# Substitutions in a minibinder against a CheW-like domain

The target is a CheW-like domain-containing protein from a Deltaproteobacteria bacterium.

Target sequence: MAEVKPDLAVSPEKHLRMISFDLEKELFGFEIRYINQVIEPQKLFFVPRAPFFLRGALNHRGKVIAVIDLAQFFGMKAKVIDQETRVIILDPAECGAEFHIGFLVERVQRIETIPAQRLAQKPESEGNKPYISGVVNLGGRLFNIINLEKLLQEIESYFG

Starting minibinder sequence: VSRRRITKAEFDEAKRASERYDAPFGPVSDEELRAAIAAVGRMMGFRLVPGEDDDDLLAWERRR

Modelled complex:
């Protein structure tokens, strides 16, 4: 505590920019580098024999996006699509996927800027889900940070 | 050949289900629905091929 270093010794604090969104009144998010675009839901095509959490597929700019109902995947109550509902379309190159995936979320809140050091500390949340990498407090709300690579691995395991 | 067969009845039901979601967008074409099914199949490591008989319109066949 008594140690003082000049503030001009540059080790610029790395900040991570994360999308934040609601699922059943809980706040979730992940780094925006994984995001291609956020859109309003469009015509959804029902896909036979797909896993229970696949809400459907949609055509966006000539590309077919598989739409994952993220609340349903987390075991939450599926919400009727309304005016706040959004689809977060992932960038397949950033996700290591060759296919287009989108997450259906109940409401996109904002882009949060999180100092990386808040993520380097051991998360207090454990054993809940392997794809939640940490929880931080943002203005009195707990922000559940998703390990997107682990989440996608889990989702893909249901397709066979 | 494939463990995921899609019958004509299933395809027709998927078409009706899709149209229930999107009344303002009009009817769903077979081409659009087939493309949606193919995209999901690719996620699972499959490719979409014609079915083996009249009752099986499509099948997912494992790729690799």
């Amino acid at each position: 505590m008594a140690e003082v270093k000049p503030d001009l010794a540059v080790s610029p604090e790395k900040h991570l920019r994360m999308i934040s969104f609601d699922l059943e009144k809980e706040l979730f998010g992940f780094e925006i580098r994984y995001i291609n675009q956020v859109i309003e839901p469009q015509k959804l095509f029902f896909v036979p024999r797909a896993p229970f959490f696949l809400r459907g597929a949609l055509n966006h700019r000539g590309k077919v996006i598989a739409v994952i109902d993220l609340a349903q995947f987390f075991g939450m109550k599926a919400k009727v699509i309304d005016q706040e509902t959004r689809v977060i379309i992932l960038d397949p190159a950033e996700c290591g996927a060759e296919f287009h995936i989108g997450f259906l979320v109940e409401r996109v809140q904002r882009i949060e800027t999180i100092p990386a050091q808040r993520l380097a500390q051991k998360p207090e949340s454990e054993g809940n889900k392997p794809y939640i990498s940490g929880v931080v407090n943002l203005g009195g709300r707990l922000f559940n940070i998703i390990n997107l690579e682990k989440l996608l691995q889990e989702i893909e395991s249901y397709f066979g | 050949v494939s463990r995921r067969r899609i019958t004509k009845a299933e395809f027709d039901e998927a078409k009706r289900a899709s149209e229930r979601y999107d009344a303002p967008f009009g009817p769903v074409s077979d081409e659009e629905l087939r493309a949606a099914i193919a995209a999901v199949g690719r996620m699972m490591g499959f490719r979409l091929v014609p079915g083996e008989d009249d009752d099986d319109l499509l099948a997912w066949e494992r790729r690799r």

All structures and binding effects described here come from computation rather than experiment.

## The binder's helices and their connecting loop

The first design introduces A36S and R63Q into the binder. Ala36, in the second helix, rests against target Phe45, while Arg63, near the C-terminus, has no lasting contact. The pair is predicted to destabilize the complex, so the starting sequence remains the working design. Ser36 still meets Phe45, Gln63 stays unengaged, and binder Ile6 gains contact with target Pro48. A hydroxyl may suit the aromatic surface less well than a plain methyl group, although the two substitutions cannot be separated.

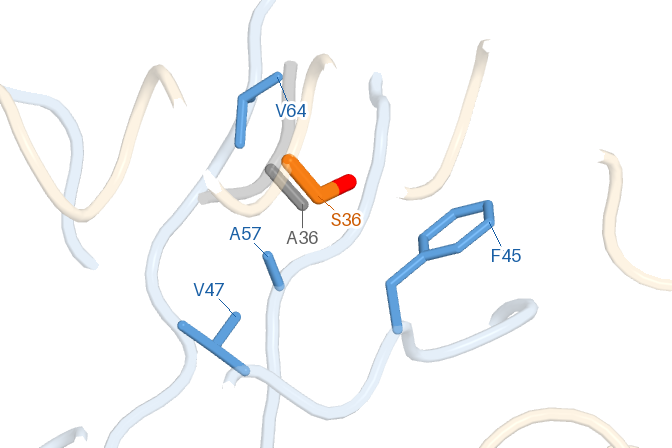
A36S beside target Phe45, Val47, Ala57 and Val64, with the old side chain in gray, the new one in orange and the target's residues in blue. These views use one predicted model apiece and draw its polar contacts as dashes; the discussion ignores those that don't recur across predictions.

L33M and M43L exchange two hydrophobic residues of the second helix. Leu33 lies against target Phe45, and Met43 against target Ala66, Phe99 and Phe159. Predicted stability is essentially unchanged, and neither is adopted. Met33 keeps Phe45, while Leu43 trades Ala66 for target Leu54 and Ile101. Binder Val40 loses Leu54, and binder Tyr21 gains target Arg55 and Ile81. These greasy surfaces seem able to accommodate different nonpolar shapes.

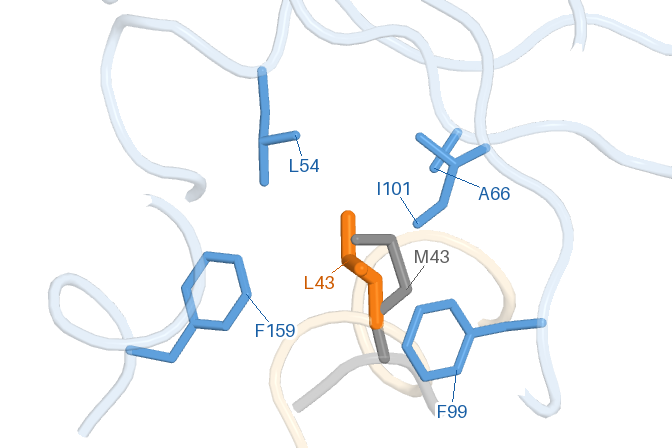
M43L among target Leu54, Ala66, Phe99, Ile101 and Phe159.

The next design combines S18I and D22Q. Ser18, in the first helix, touches target Phe45 and hydrogen-bonds to the backbone of target Phe46. Asp22, in the following loop, touches target Lys43 and hydrogen-bonds to the backbone of target Leu44. Together the substitutions are predicted to destabilize the complex severely, and they are discarded. No reliable binding arrangement emerges, so new contacts cannot be described. Isoleucine lacks the serine hydroxyl and glutamine is longer than aspartate, so both backbone bonds may be compromised.

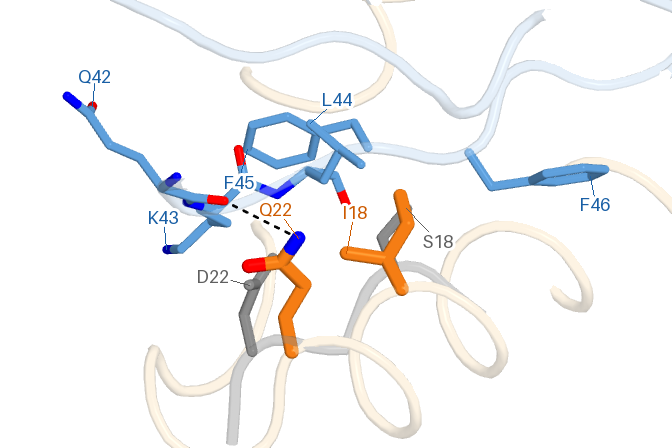
S18I and D22Q beside the target stretch from Gln42 to Phe46.

## Target Arg49 and the loop leading to it

R4I alters the binder's first strand, where Arg4 only grazes target Arg49. This substitution is predicted to stabilize the complex, and it enters the working design. Ile4 settles against Arg49, and binder Trp60 now reaches the same residue. Arginine has a hydrocarbon stem beneath its charged tip, so isoleucine plausibly offers it a nonpolar partner while removing a nearby positive charge. Its branched shape also suits a strand.

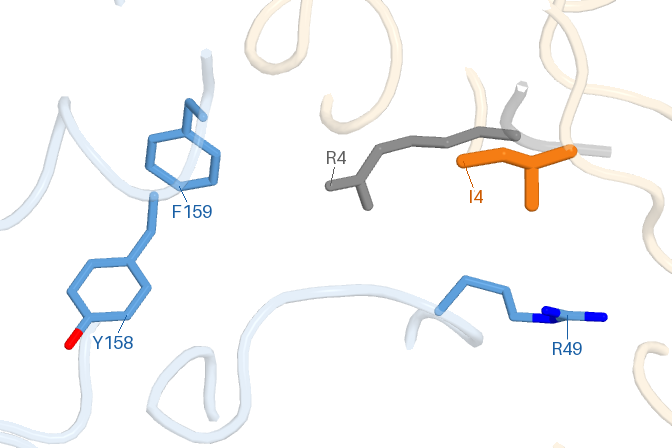
R4I near target Arg49, Tyr158 and Phe159.

F25Y and A36E both add polarity. Phe25, in the loop between the binder's helices, lies along target Gln42 and Lys43, and Ala36 faces target Phe45. The prediction is a less stable complex, so the pair is dropped. Both new residues keep the same partners, and binder Met43 adds target Val64. Placing a carboxylate against an aromatic ring could be costly, which would fit the earlier result with Ser36, but neither design isolates that position.

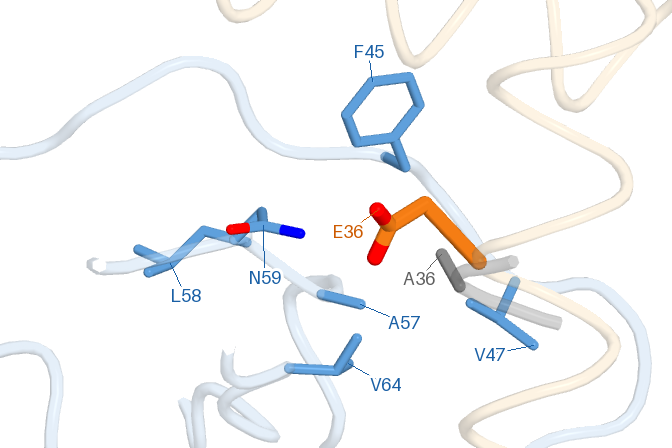
A36E with target Phe45, Val47, Ala57, Asn59 and Val64.

Glu10, in the first helix, forms a salt bridge with target Arg49, and E10Q replaces it with its neutral amide. The change is predicted to leave stability much as it was, and the working design retains Glu10. Gln10 only brushes target Pro48 and Arg49. The salt bridge apparently contributes little, as is common when charges are well solvated in the free proteins.

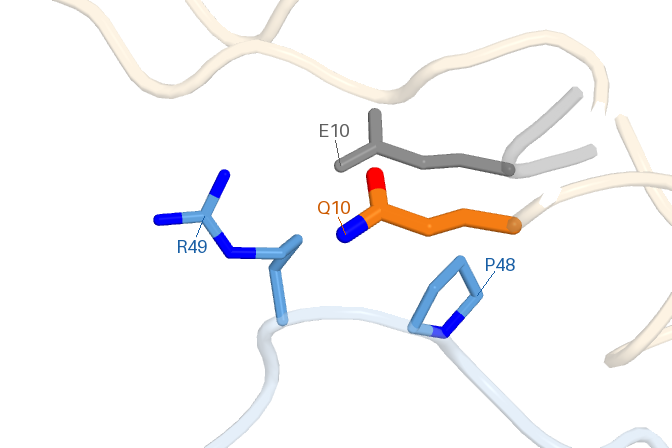
E10Q next to target Pro48 and Arg49.

S18M and F25W enlarge two side chains: Ser18, which touches target Phe45 and bonds to the backbone of target Phe46, and Phe25, beside target Gln42 and Lys43. This design is predicted to destabilize the complex and is set aside. Trp25 keeps its partners, and Met18 spreads over target Lys43, Leu44 and Phe45. However, the hydrogen bond disappears and binder Ala17 loses target Phe46. Broader contact may not repay the loss of a close polar fit, though tryptophan could share the blame.

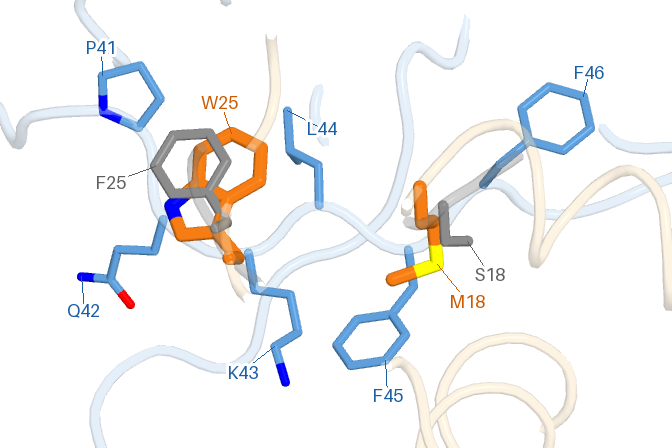
S18M and F25W along the target stretch from Pro41 to Phe46.

E10Y puts an aromatic ring in place of the glutamate paired with target Arg49. A loss of stability is predicted, and Glu10 stays. Tyr10 lies against target Pro48 and Arg49 and hydrogen-bonds to the Pro48 backbone, while binder Glu13, Ile37 and Met44 find new partners. In exchange, binder Arg5 loses its backbone hydrogen bond to Arg49, binder Ala14 loses target Phe46, and Ile37 loses Pro48. Since glutamine is tolerated here, disruption by the bulky ring is a likelier cause than the missing charge.

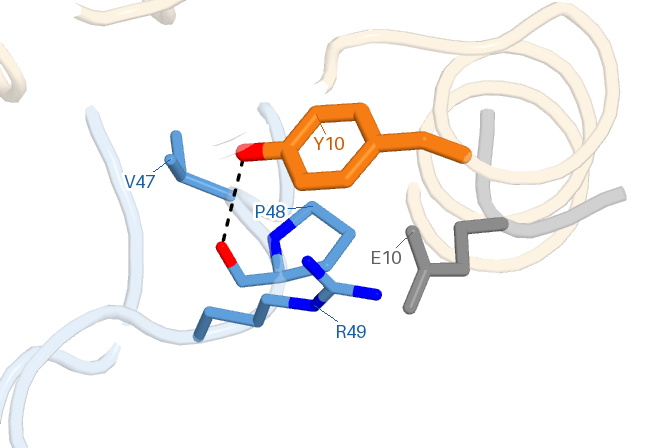
E10Y beside target Val47, Pro48 and Arg49.

With I4E, the isoleucine resting on target Arg49 becomes an acid. The substitution is predicted to destabilize the complex, so Ile4 is retained. Glu4 does form a salt bridge with Arg49, but charge pairing seems to be worth less here than nonpolar contact. Glutamate is also less inclined than isoleucine to adopt a strand conformation.

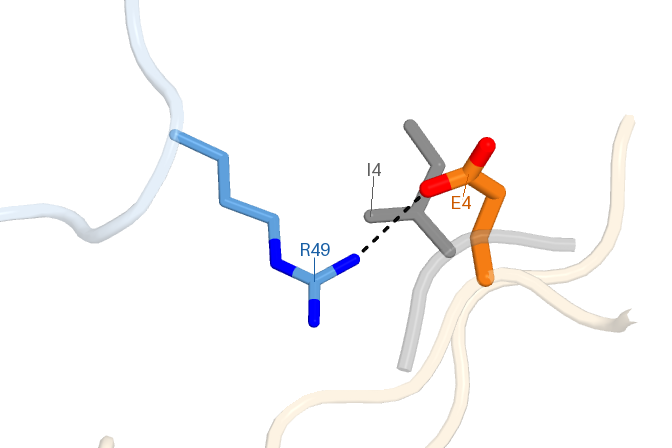
I4E facing target Arg49.

I4M and R5G change adjacent residues in that strand. Ile4 contacts target Arg49 through its side chain, and Arg5 hydrogen-bonds to it through the backbone. The modelled complex is less stable, and neither is kept. Gly5 preserves the hydrogen bond, but Met4 only skims Arg49. The cost could come from looser side-chain contact, from glycine making the strand more flexible, or from both.

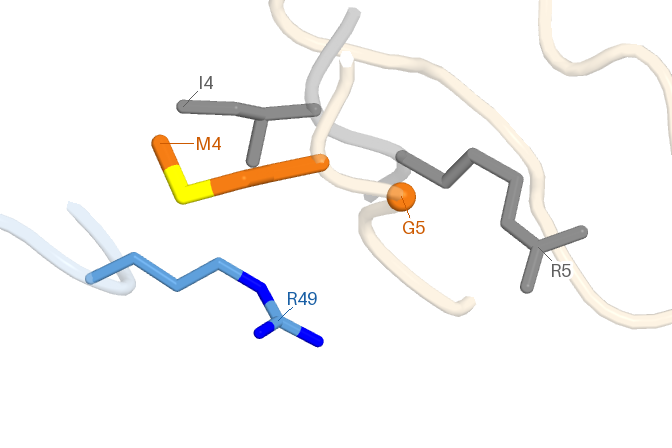
I4M and R5G beside target Arg49.

## The first helix and the loop that follows

Y21F and F25D both fall in the binder's connecting loop, where Tyr21 touches target Arg55 and Phe25 touches target Gln42 and Lys43. Their predicted effect on stability is neutral, and the working design stands. Asp25 has no persistent partner, and binder Glu32 loses a salt bridge with Lys43. Phe21, however, now meets target Gln42, Lys43, Leu44, Phe46 and Ile81. One ring appears to take over the surface that the other vacates, suggesting that this loop can adapt.

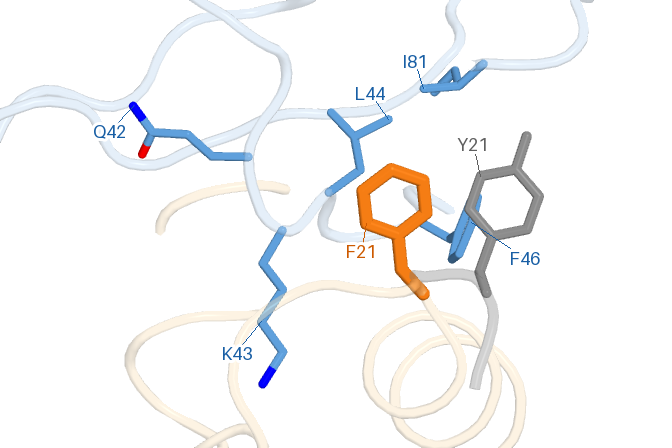
Y21F with target Gln42, Lys43, Leu44, Phe46 and Ile81, with the old binder laid onto the new pose.

E10K reverses the charge of the glutamate that pairs with target Arg49. Even this is predicted to make no appreciable difference to stability, and it is not taken forward. Lys10 makes only glancing contact with target Pro48. Its flexible side chain can presumably avoid the arginine, and the result supports the view that the salt bridge is dispensable.

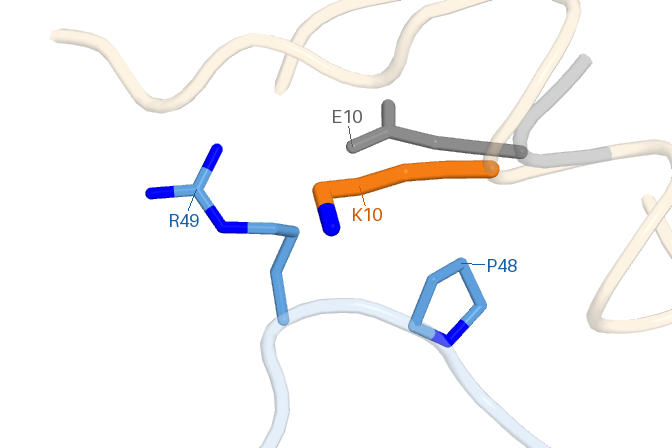
E10K near target Pro48 and Arg49.

Y21F returns, now with R42S. Tyr21 lies against target Arg55, and Arg42, in the second helix, lightly touches target Phe99. The complex is predicted to be about as stable as before, so both original residues remain. Phe21 contacts target Leu44 as well as Arg55, while Ser42 has no regular partner. Unless their effects cancel, neither the tyrosine hydroxyl nor the long arginine side chain seems important in this arrangement.

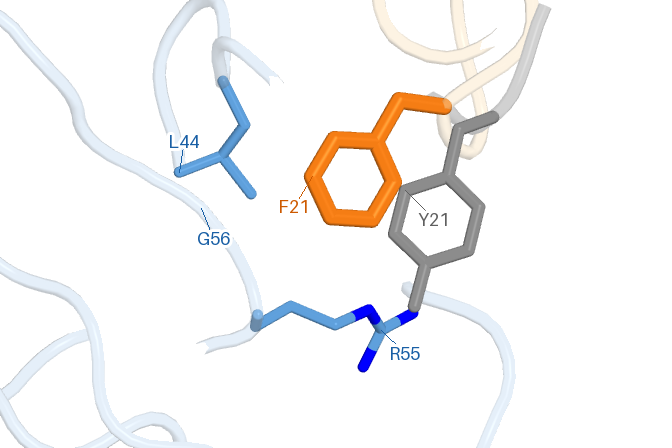
Y21F with target Leu44, Arg55 and Gly56.

A17E introduces a charge into the first helix, where Ala17 touches target Phe46. It is predicted neither to stabilize nor to destabilize the complex, and Ala17 is kept. Glu17 maintains the contact, perhaps using its methylene groups while the carboxylate stays in water.

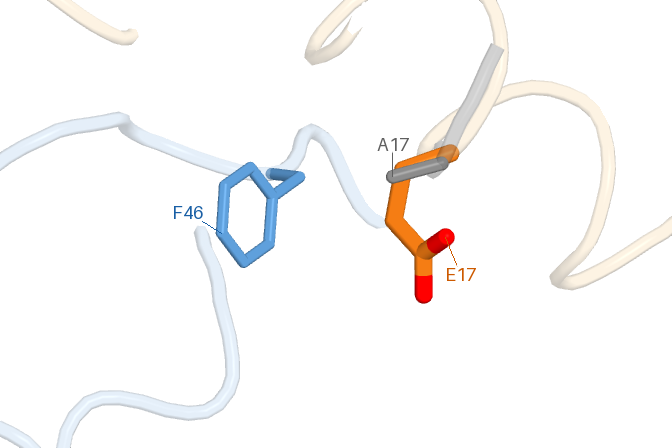
A17E against target Phe46.

A14I and D22E lengthen two short side chains. Ala14, in the first helix, sits against target Phe46 and Pro48, and Asp22 against target Leu44. Strong destabilization is predicted, and the design is abandoned. The binder cannot be placed on the target with any certainty. Isoleucine may be too large for the space that alanine fills. Alternatively, the loop may need the short aspartate, which is also replaced in the severely destabilized S18I and D22Q design.

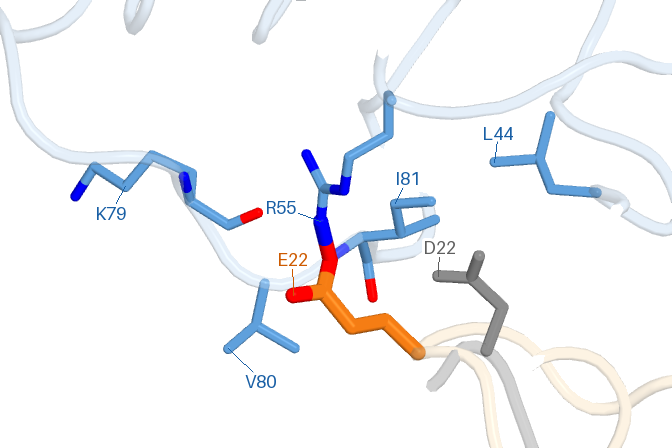
D22E with target Leu44, Arg55, Lys79, Val80 and Ile81.

## The second helix and its neighbours

E32H and I37L both lie in the second helix. Glu32 forms a salt bridge with target Lys43 and touches target Phe45, while Ile37 rests on target Pro48. The pair is predicted to destabilize the complex and goes no further. His32 keeps Phe45 without the salt bridge, Leu37 adds target Val47, and the backbone of binder Gly26 bonds to Lys43. Meanwhile, binder Ala14 loses target Phe46 and binder Trp60 loses target Arg49. The same salt bridge is lost without penalty alongside Y21F and F25D, so disturbed packing may be the better explanation.

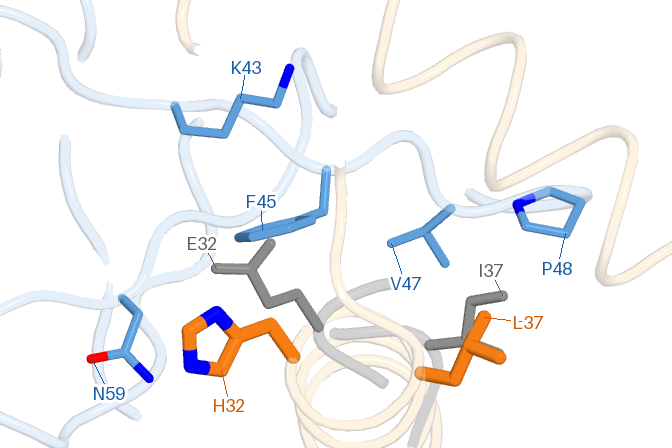
E32H and I37L with target Lys43, Phe45, Val47, Pro48 and Asn59.

E10Q is tried again, this time with A35E. Glu10 pairs with target Arg49, and Ala35, in the second helix, just reaches target Val64. The combination is predicted to stabilize the complex, and both substitutions join Ile4 in the working design. Gln10 again brushes target Pro48 and Arg49, and Glu35 holds no consistent contact. Because E10Q alone is neutral on the same background, the gain points to A35E or to the pairing. The contacts do not explain it.

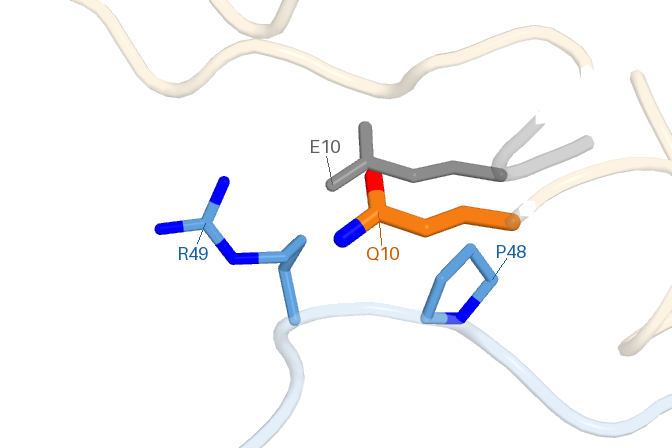
E10Q beside target Pro48 and Arg49.

I37Y and V40I add bulk on successive turns of the second helix, where Ile37 meets target Pro48 and Val40 meets target Val47 and Leu54. They are predicted to destabilize the complex greatly, and both are rejected. No dependable model of the bound state results. Overcrowding is a reasonable inference, since both residues already face nonpolar target side chains, although either substitution could be responsible.

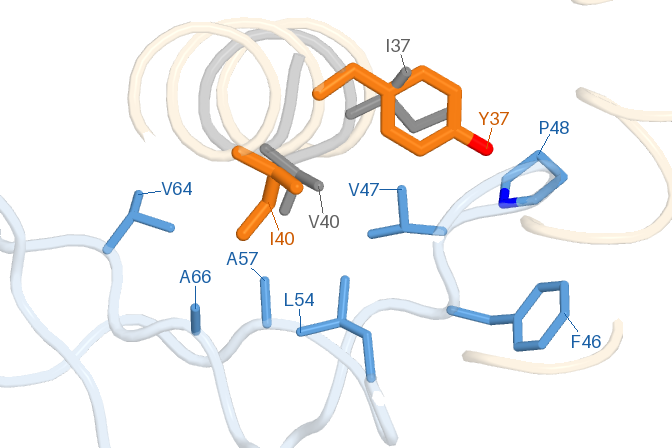
I37Y and V40I with target Phe46, Val47, Pro48, Leu54, Ala57, Val64 and Ala66.

Y21V and I37V make two side chains smaller. In the current working design, Tyr21 touches target Leu44 and Ile81, and Ile37 touches target Pro48. The pair is predicted to stabilize the complex substantially and is carried forward. The binder shifts on the target, with Val21 meeting target Phe46 and Val37 keeping Pro48. Binder Ile4 gains target Phe159, and binder Ile6 and Gln10 settle against target Arg49. Binder Asp22 and Glu32 both release target Lys43, and Glu32 also leaves target Phe45. Reduced bulk may let the binder seat more favorably, but neither valine can be credited alone.

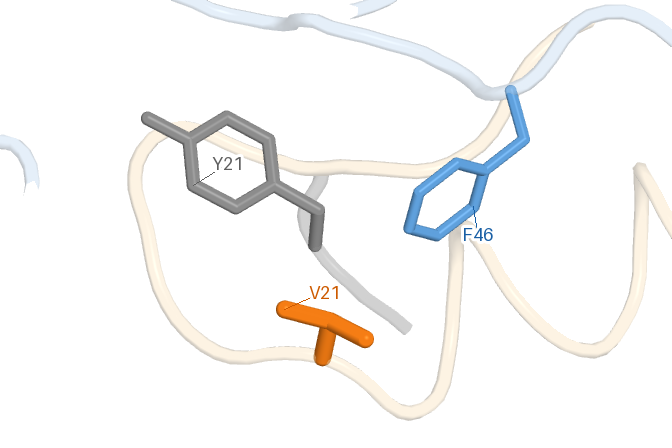
Y21V beside target Phe46, with the old binder laid onto the new pose.

## What the target asks of a binder

The best design overall carries R4I, E10Q, Y21V, A35E and I37V. It is predicted to form a much more stable complex than the starting binder, with a confidently modelled interface.

Final sequence: VSRIRITKAQFDEAKRASERVDAPFGPVSDEELREAVAAVGRMMGFRLVPGEDDDDLLAWERRR

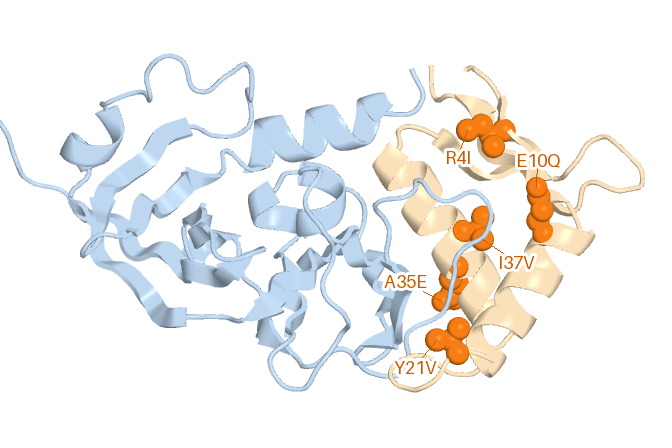
The whole final complex, with the target in pale blue, the binder in pale orange and the side chains that differ from the start as orange spheres.

The predictions favor a close, largely nonpolar fit around the target loop from Leu44 to Arg49. Binder Ala14, Ala17 and Val21 cover target Phe46, while binder Phe25, Val28, Leu33 and Ala36 surround target Phe45. Binder Val37 and Val40 meet target Pro48 and Val47, respectively. Hydrogen bonds tie this loop to the Ser18 side chain and to the backbones of binder Arg5, Pro24 and Gly26. At target Arg49, the preferred partner at binder position 4 is isoleucine, ahead of either arginine or glutamate.

Hydrophobic residues also suit the neighbouring target patch. Binder Met43 contacts target Ile68, Phe99, Ile101 and Ile155, and binder Met44 contacts target Pro51, Phe53, Ile155, Tyr158 and Phe159. Leucine appears acceptable at position 43. Binder positions 10 and 17 tolerate changes of charge, and the salt bridges to target Arg49 and Lys43 seem expendable.

The predictions argue against tyrosine at binder position 10. With less certainty, because the evidence comes from paired substitutions, they also discourage added bulk at positions 14, 37 and 40, polar residues at 36, and replacement of Ser18 or Asp22. Overall, they favor compact side chains that preserve the hydrogen bonds to the target loop and let the nonpolar surfaces meet closely.